Mutating an antibody Fv against a Paracoccaceae antibiotic biosynthesis monooxygenase

The starting design was an antibody Fv that sat across a helical stretch, a loop and a strand of an antibiotic biosynthesis monooxygenase from Paracoccaceae. All structures and binding effects here were computed, and none was tested experimentally.

Target sequence: MHFIVNHLPIRADADWPEMARRFGDFAAGLKVSRPGVTSALLLRAGEEEAIVIVGYADLATLKDVSSNVAAPWFAENIRPYLSGPAARSVGEMLAGFA

Starting design: VH: QVQLQESGPGLVKPSETLSLTCTVSGFDIDLSDLHWVRQAPGKGLEWLGVIEFGAVTEYNTPFTSRLTISVDTSKNQFSLKLSSVTAADTAVYYCARQRWGTFDHWGQGTLVTVSS VL: EIVLTQSPDFQSVTPKEKVTITCRASQSVRKNLHWYQQKPDQSPKLLIKHATTLQSGIPSRFSGSGSGTDFTLTINSLEAEDAATYYCQQSKYYKFTFGQGTKLEIK

Backbone model:
Amino acid sequence: MHFIVNHLPIRADADWPEMARRFGDFAAGLKVSRPGVTSALLLRAGEEEAIVIVGYADLATLKDVSSNVAAPWFAENIRPYLSGPAARSVGEMLAGFA
Amino acid sequence: QVQLQESGPGLVKPSETLSLTCTVSGFDIDLSDLHWVRQAPGKGLEWLGVIEFGAVTEYNTPFTSRLTISVDTSKNQFSLKLSSVTAADTAVYYCARQRWGTFDHWGQGTLVTVSS
Amino acid sequence: EIVLTQSPDFQSVTPKEKVTITCRASQSVRKNLHWYQQKPDQSPKLLIKHATTLQSGIPSRFSGSGSGTDFTLTINSLEAEDAATYYCQQSKYYKFTFGQGTKLEIK
């Protein structure tokens, strides 16, 4: 299992309910259409910070789905809420459950 | 070990297209945000743009009509094309990897001269 | 666009002196301010990340301070090899920007 973790700097005037609704609709669609996506979470980490965590069954699925589906969607639907660039990490799950 | 290396012609004629390639190794190009930065002789650093993970691009405002950044993941390369060049585009061009907002690794730079 | 203004533009310094370089941002970048060293004919080298964090492999005579709009790079006992141009860079806002640079020369 592999995860992408994004730390998002959020604009002070962002509409959090609408941002969350957009993400929730997208995540629900991924769960149905892309069985290799194992989780998709949007967390509020502060007034001007969000964390997005997306889990994938393997690295190949991560690269395919993130590049061809998630990143274009994110650019159109979430990036307007950002005050600057996202900080990204990719990790392999060594322990735990999701 | 992380490496980036610029390549391309060192001389470009005015009005033509400047074309450079950055070859990377030691990290996953598919999962990286990759930048071009230039420096005119005797001048400061100028950010040109980025190709983000997922092939999403951002360009510095003066370059939006002339600049294209692209990636070829199968070759571990990303590229810069700058159209309609003038002498003002003479500079050392760097490719760089961004990590948490910083440029932690840079190519060695390549001088491109725009001259008849 | 976030404008970063460095001061001074140029400084001639004696070895073992303490050197202070400032960077002022046109609006708050919080801690998203980074410092680079560039020697002649070399690529820039990351010194300080996120205002205060020393990059791995950088000598401890370098330190950074500040938050918001006012930032300082300090060299606490200058060595001859520190003769270079120094740049600040912000990453809080899209369209990353650099300061104009500060050139240090050895007397």
């Amino acid at each position: 299992m592999h995860f992408i973790v994004n730390h998002l700097p959020i604009r002070a005037d962002a509409d959090w309910p609408e941002m969350a609704r957009r993400f929730g609709d997208f995540a629900a669609g991924l769960k149905v259409s892309r069985p290799g996506v194992t989780s998709a979470l949007l967390l509020r980490a502060g007034e001007e910070e969000a964390i997005v965590i997306v889990g994938y069954a393997d690295l190949a699925t991560l690269k395919d789905v993130s590049s061809n589906v998630a990143a274009p969607w994110f650019a159109e639907n979430i990036r307007p809420y950002l005050s600057g660039p996202a900080a990204r990490s990719v990790g392999e799950m060594l322990a735990g459950f999701a | 070990q992380v490496q980036l290396q610029e390549s391309g012609p060192g001389l470009v004629k005015p009005s033509e297209t400047l074309s450079l390639t950055c070859t990377v190794s030691g990290f996953d190009i598919d999962l990286s945000d990759l930048h071009w930065v230039r420096q005119a002789p005797g001048k400061g650093l100028e950010w040109l743009g980025v190709i983000e993970f997922g092939a999403v691009t951002e360009y510095n405002t003066p370059f939006t009509s002339r600049l294209t950044i692209s990636v070829d993941t199968s070759k571990n390369q990303f590229s810069l094309k700058l159209s309609s060049v003038t002498a003002a585009d003479t500079a050392v061009y760097y490719c760089a990897r961004q990590r948490w907002g910083t440029f932690d690794h840079w190519g060695q730079g390549t001088l491109v001269t725009v001259s008849s | 666009e976030i404008v970063l203004t460095q001061s001074p533009d140029f400084q001639s310094v004696t070895p073992k002196e303490k050197v202070t370089i400032t960077c002022r941002a046109s609006q708050s970048v919080r801690k998203n301010l980074h410092w680079y060293q560039q020697k002649p004919d070399q690529s820039p080298k990351l010194l300080i990340k996120h205002a205060t964090t020393l990059q791995s492999g950088i000598p401890s005579r370098f330190s950074g301070s500040g938050s918001g709009t006012d930032f300082t790079l300090t060299i606490n006992s200058l060595e001859a090899e520190d003769a270079a141009t120094y740049y600040c860079q912000q990453s809080k806002y899209y369209k990353f920007t650099f300061g104009q640079g500060t050139k240090l020369e050895i007397k």

HC and LC denote the binder's heavy and light chains, numbered sequentially along each chain. Acidic residues formed the salt bridges: HC Asp28 with target Lys63, HC Asp33 with target Arg88, and HC Glu52 and Glu58 with target Arg79. HC Leu31, Phe53, Val56 and Trp100 packed against the helices and strands, while LC Tyr94 and Phe96 covered target Pro85.

With leucine in place of HC Gly101, the binder was predicted to bind far more avidly than the starting design. Glycine had made no steady contact from this CDR-H3 position, whereas leucine rested on target Pro85 and Ala87, probably burying nonpolar surface that had been left open. This variant became the current lead.

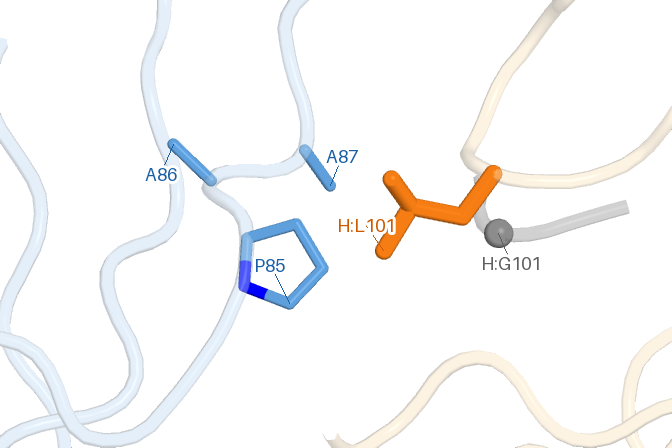
Leucine (orange) in place of HC Gly101 (gray), with target Pro85, Ala86 and Ala87 in blue. Dashes in these pictures mark polar contacts in a single prediction; the text follows the consensus of the predictions, so the two can differ.

Lysine in place of LC Tyr93, with tryptophan in place of LC Tyr94, was predicted to enhance affinity. In CDR-L3, position 93 only grazed the target loop either way. Tryptophan kept the tyrosine's packing on target Pro85 but not Gly84. At target Arg79, HC Glu58 gained packing and HC Glu52 lost its salt bridge. These contacts did not readily explain the gain. Both mutations were carried forward.

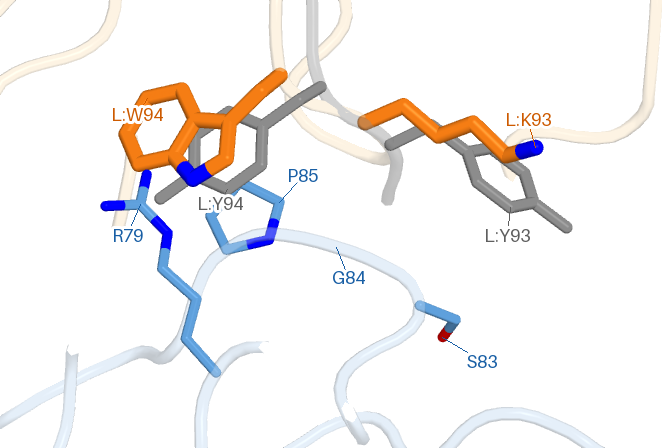
Tryptophan in place of LC Tyr94 and lysine in place of LC Tyr93, with target Arg79, Ser83, Gly84 and Pro85.

Asparagine in place of HC Asp30 gave a weaker predicted hit than the current lead. The CDR-H1 aspartate had lain against target Lys63, while asparagine only brushed target Ser67. Losing a negative charge beside the lysine may have outweighed the return of the HC Glu52 salt bridge. Aspartate stayed.

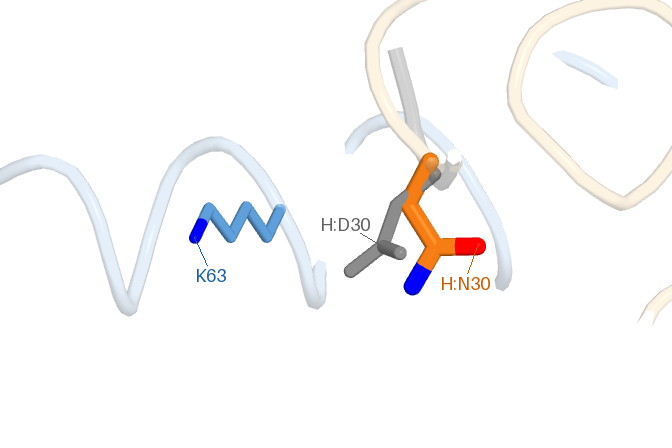
Asparagine in place of HC Asp30, with target Lys63.

The variant with threonine in place of HC Phe53 and tyrosine in place of HC Leu101 was expected to bind far less avidly. Threonine traded packing on target Ile4 and Ser66 for Ser67 and Ala71, and hydrogen-bonded to target Arg88. Tyrosine bonded to the backbone of target Pro85 and Ala87. However, HC Asp33 lost its salt bridge to target Arg88, which the new bonds perhaps could not replace. Neither mutation was kept.

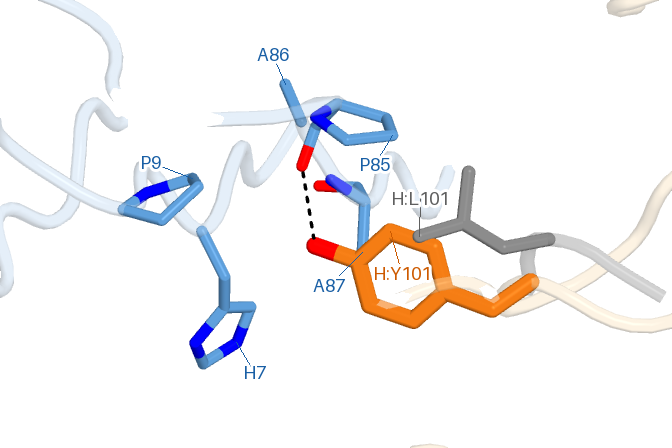
Tyrosine in place of HC Leu101, with target His7, Pro9 and Pro85 through Ala87.

Alanine in place of HC Gly54 was modeled as affinity-preserving. Both residues only skimmed target Ser67 and Ala71, so the added methyl seemed to offer little, and nearby HC Val56 and Glu58 lost some packing. The lead was unchanged.

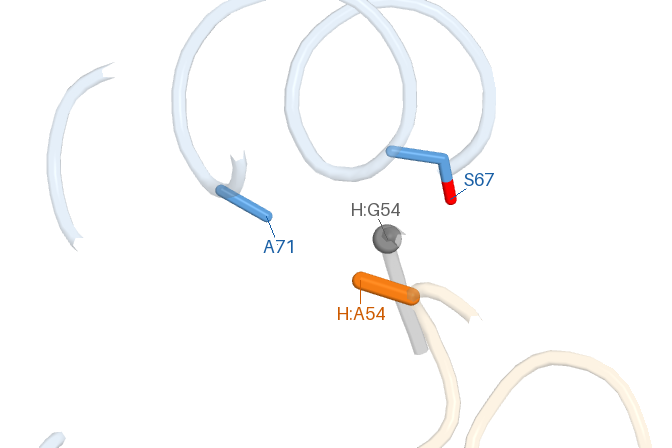
Alanine in place of HC Gly54, with target Ser67 and Ala71.

Proline in place of HC Phe53, with glutamine in place of HC Trp100, made a stronger predicted hit. Proline kept only the packing on target Arg88. Glutamine gave up tryptophan's packing on target His7, Ala87 and Ser89, but retained the hydrogen bond to Ser89 and added one to the Arg88 backbone. HC Glu52 also regained its salt bridge to target Arg79. An amide may suit this strand's polar groups, although neither mutation was tried alone. This became the current lead.

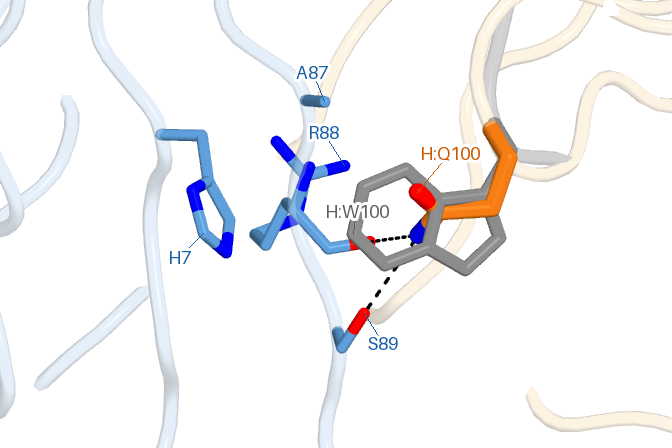
Glutamine in place of HC Trp100, with target His7, Ala87, Arg88 and Ser89.

With arginine in place of HC Asp33 and leucine in place of LC Lys92, predicted binding was far less avid. Arginine reached the backbone of target Ala86, but the salt bridge to target Arg88 was gone, as was the bond from HC Gln100 to target Ser89. LC position 92 remained marginal. Putting a positive charge beside the target arginine was the likely problem, and the pair was dropped.

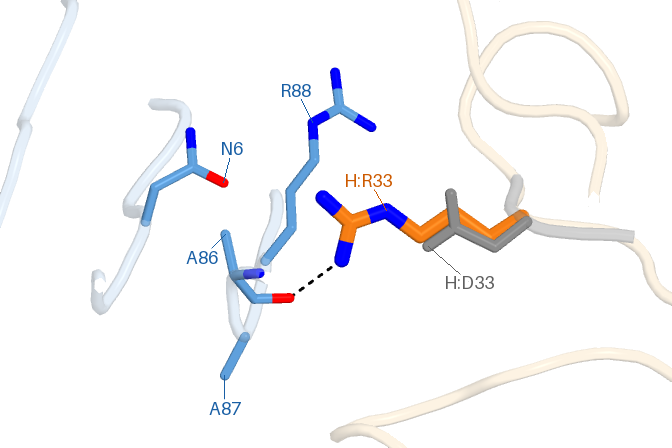
Arginine in place of HC Asp33, with target Asn6, Ala86, Ala87 and Arg88.

Tyrosine in place of HC Gln100, with threonine in place of HC Leu101, was computed to lower affinity sharply. Glutamine's hydrogen bonds to target Arg88 and Ser89 disappeared along with leucine's packing on target Pro85 and Ala87. Both CDR-H3 positions were left with only glancing contact, and the lead stood.

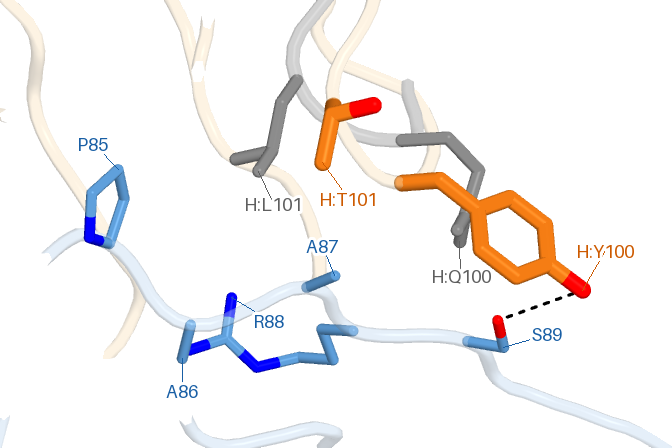
Tyrosine in place of HC Gln100 and threonine in place of HC Leu101, with target Pro85 through Ser89.

Glycine in place of HC Glu52, with isoleucine in place of LC Ser91, gave a much weaker predicted hit. Glycine removed a salt bridge to target Arg79. Isoleucine pressed on target Pro85, which serine had hardly reached, but LC Phe96 lost that same contact and HC Leu101 came off target Ala87. The new packing may simply have displaced the old, and the variant was set aside despite some gains elsewhere.

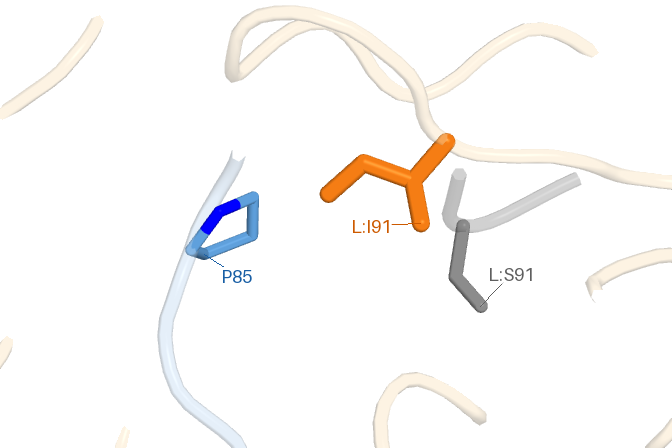
Isoleucine in place of LC Ser91, with target Pro85.

The binder with tyrosine in place of HC Glu52 and glutamate in place of HC Val56 was predicted to bind far less avidly. Tyrosine lost the salt bridge to target Arg79, while the new glutamate formed one and still lay against target Ala75. Moving the acid along CDR-H2 apparently did not compensate, so both mutations were discarded.

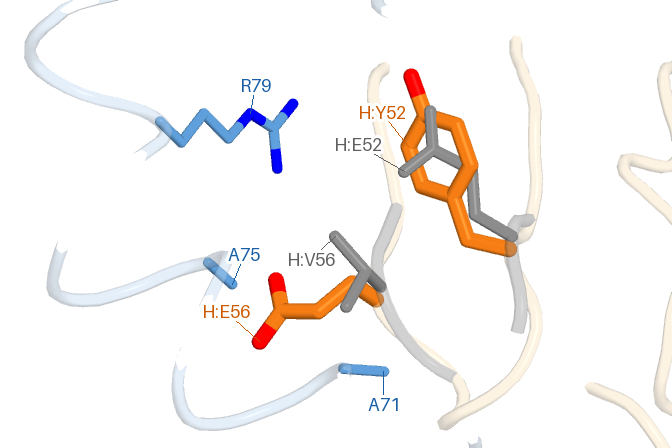
Glutamate in place of HC Val56 and tyrosine in place of HC Glu52, with target Ala71, Ala75 and Arg79.

Glutamate in place of LC Lys93 was predicted to preserve affinity. Either side chain only brushed target Ser83, Gly84 and Pro85, which probably explained why reversing the charge mattered so little. The lead kept lysine.

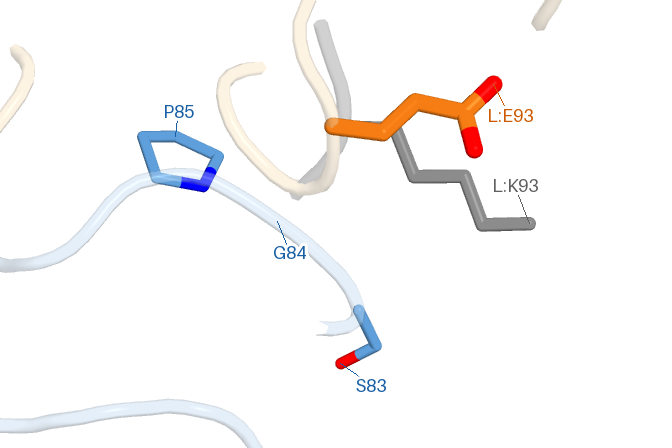
Glutamate in place of LC Lys93, with target Ser83, Gly84 and Pro85.

Tyrosine in place of HC Ser32, with arginine in place of LC Lys92, was a comparable hit in the predictions. Tyrosine lost serine's faint contact with target Arg88, while arginine turned a glancing contact with target Ser83 into a hydrogen bond. Lost packing by HC Leu31 and Leu101 may have offset that bond. Neither mutation was adopted.

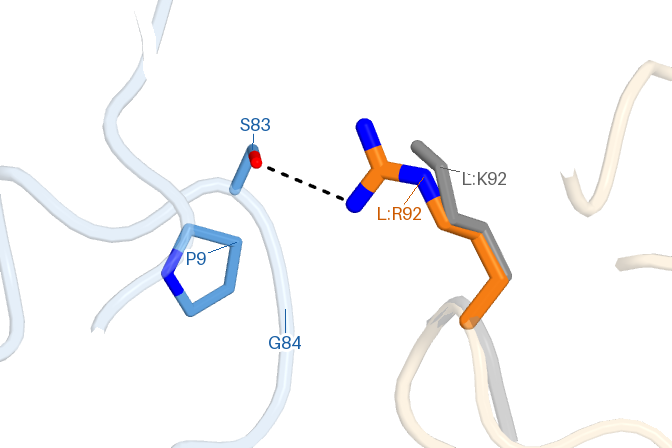
Arginine in place of LC Lys92, with target Pro9, Ser83 and Gly84.

With valine in place of HC Leu31, the binder was expected to bind about as avidly as the current lead. Leucine had leaned on target Leu62 and Lys63, and valine met target Val90 instead, seemingly an even exchange of nonpolar contact. Leucine was retained.

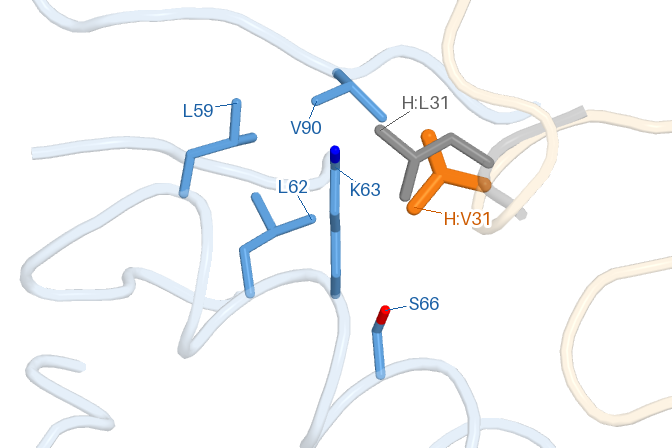
Valine in place of HC Leu31, with target Leu59, Leu62, Lys63, Ser66 and Val90.

Glutamate in place of HC Leu31, with tryptophan in place of LC Lys92, was modeled as strongly affinity-lowering. Glutamate exchanged leucine's packing for a backbone hydrogen bond with target Arg88, and HC Asp33 and Pro53 lost their hold on that arginine. Tryptophan reached target Pro9. A charge beside a largely nonpolar patch plausibly unsettled CDR-H1, and the pair was rejected.

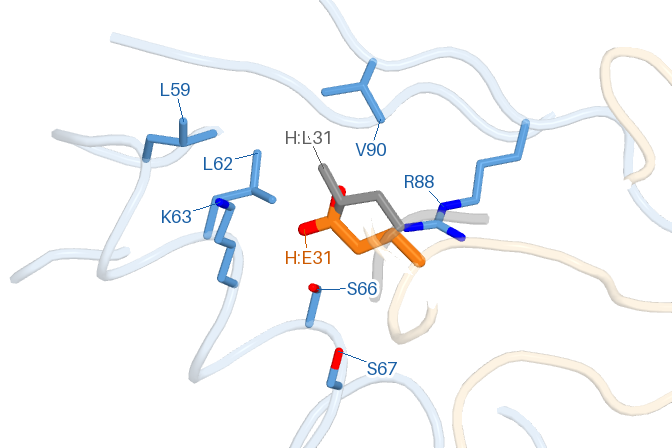
Glutamate in place of HC Leu31, with target Leu59, Leu62, Lys63, Arg88 and Val90.

Tryptophan in place of HC Leu101 produced a far weaker predicted hit. It hydrogen-bonded to the backbone of target Pro85 and covered Ala86 and Ala87, but lacked leucine's packing on the proline. The contacts alone did not explain so large a drop, though the ring may have been too bulky. Leucine stayed.

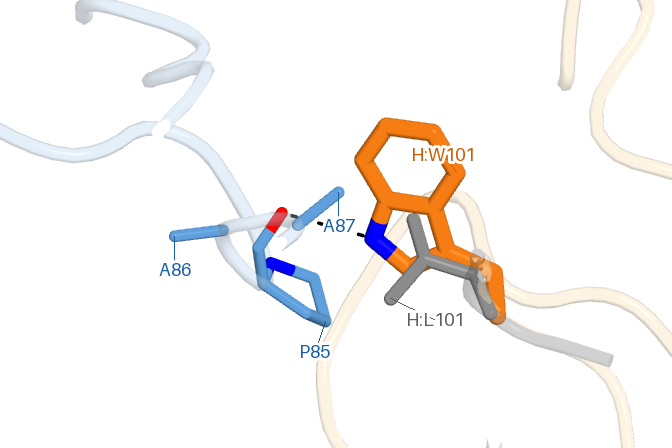
Tryptophan in place of HC Leu101, with target Pro85, Ala86 and Ala87.

The variant with threonine in place of HC Gly54 and tyrosine in place of HC Glu58 was expected to bind much less avidly. Threonine settled against target Ala71, which glycine had only skimmed. Tyrosine replaced the salt bridge to target Arg79 with packing and a hydrogen bond. The missing charge may have mattered, as may the contacts lost from HC Val56 to target Ala75 and from HC Gln100 to target Ser89. The lead stood.

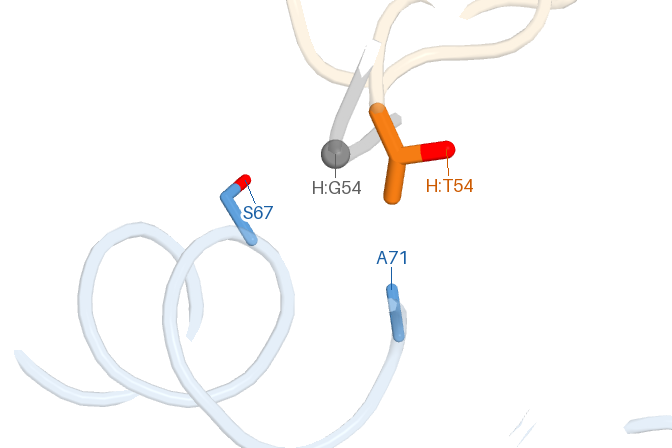
Threonine in place of HC Gly54, with target Ser67 and Ala71.

Tyrosine in place of LC Arg30, with glutamine in place of LC Trp94, was predicted to lower affinity greatly. LC position 30 had no steady contact either way, and glutamine kept contact with target Pro85 while adding Arg79. The cost may have been indirect, since HC Glu58 lost its salt bridge and HC Gln100 its bond to target Ser89. Both mutations were dropped.

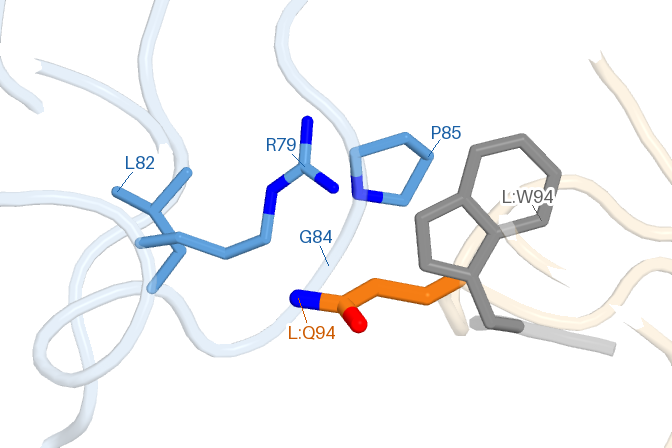
Glutamine in place of LC Trp94, with target Arg79, Leu82, Gly84 and Pro85.

Threonine in place of HC Leu101, with glycine in place of LC Lys93, gave a comparable predicted hit. Threonine held target Ala87 but not Pro85, and glycine remained peripheral. New packing by HC Val56 on target Arg79, and by LC Trp94 on target Arg79 and Leu82, may have compensated. This suggested that the earlier threonine variant had suffered mainly from replacing HC Gln100, though threonine was never tried alone. The lead was unchanged.

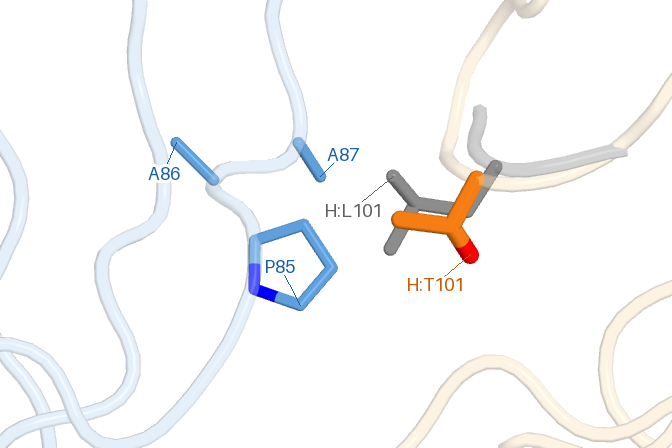
Threonine in place of HC Leu101, with target Pro85, Ala86 and Ala87.

The best design overall carried HC Pro53, Gln100 and Leu101 with LC Lys93 and Trp94. It was predicted to bind far better than the starting design, with a confidently modeled interface.

Final design: VH: QVQLQESGPGLVKPSETLSLTCTVSGFDIDLSDLHWVRQAPGKGLEWLGVIEPGAVTEYNTPFTSRLTISVDTSKNQFSLKLSSVTAADTAVYYCARQRQLTFDHWGQGTLVTVSS VL: EIVLTQSPDFQSVTPKEKVTITCRASQSVRKNLHWYQQKPDQSPKLLIKHATTLQSGIPSRFSGSGSGTDFTLTINSLEAEDAATYYCQQSKKWKFTFGQGTKLEIK

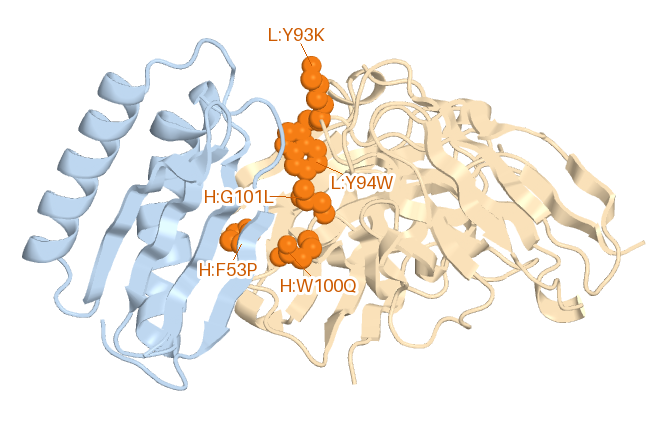
The final complex, with the target pale blue, the binder pale orange and side chains that differ from the start as orange spheres.

The predictions favored acids facing the target's basic residues: HC Asp28 and Asp30 at Lys63, HC Asp33 at Arg88, and HC Glu52 and Glu58 at Arg79. They also favored moderate aliphatic side chains, with leucine or valine at HC position 31 and leucine at HC position 101 over target Pro85 and Ala87. HC Gln100 supplied hydrogen bonds to the target strand, HC Pro53 lay against target Arg88, and the LC Trp94 and Phe96 rings covered target Pro85, although none of these was assessed alone. LC position 93 tolerated either charge. The changes to avoid, mostly inferred from paired mutations, were removing or relocating the acids, charging HC position 31, and putting a large aromatic at HC position 101, even where it added hydrogen bonds.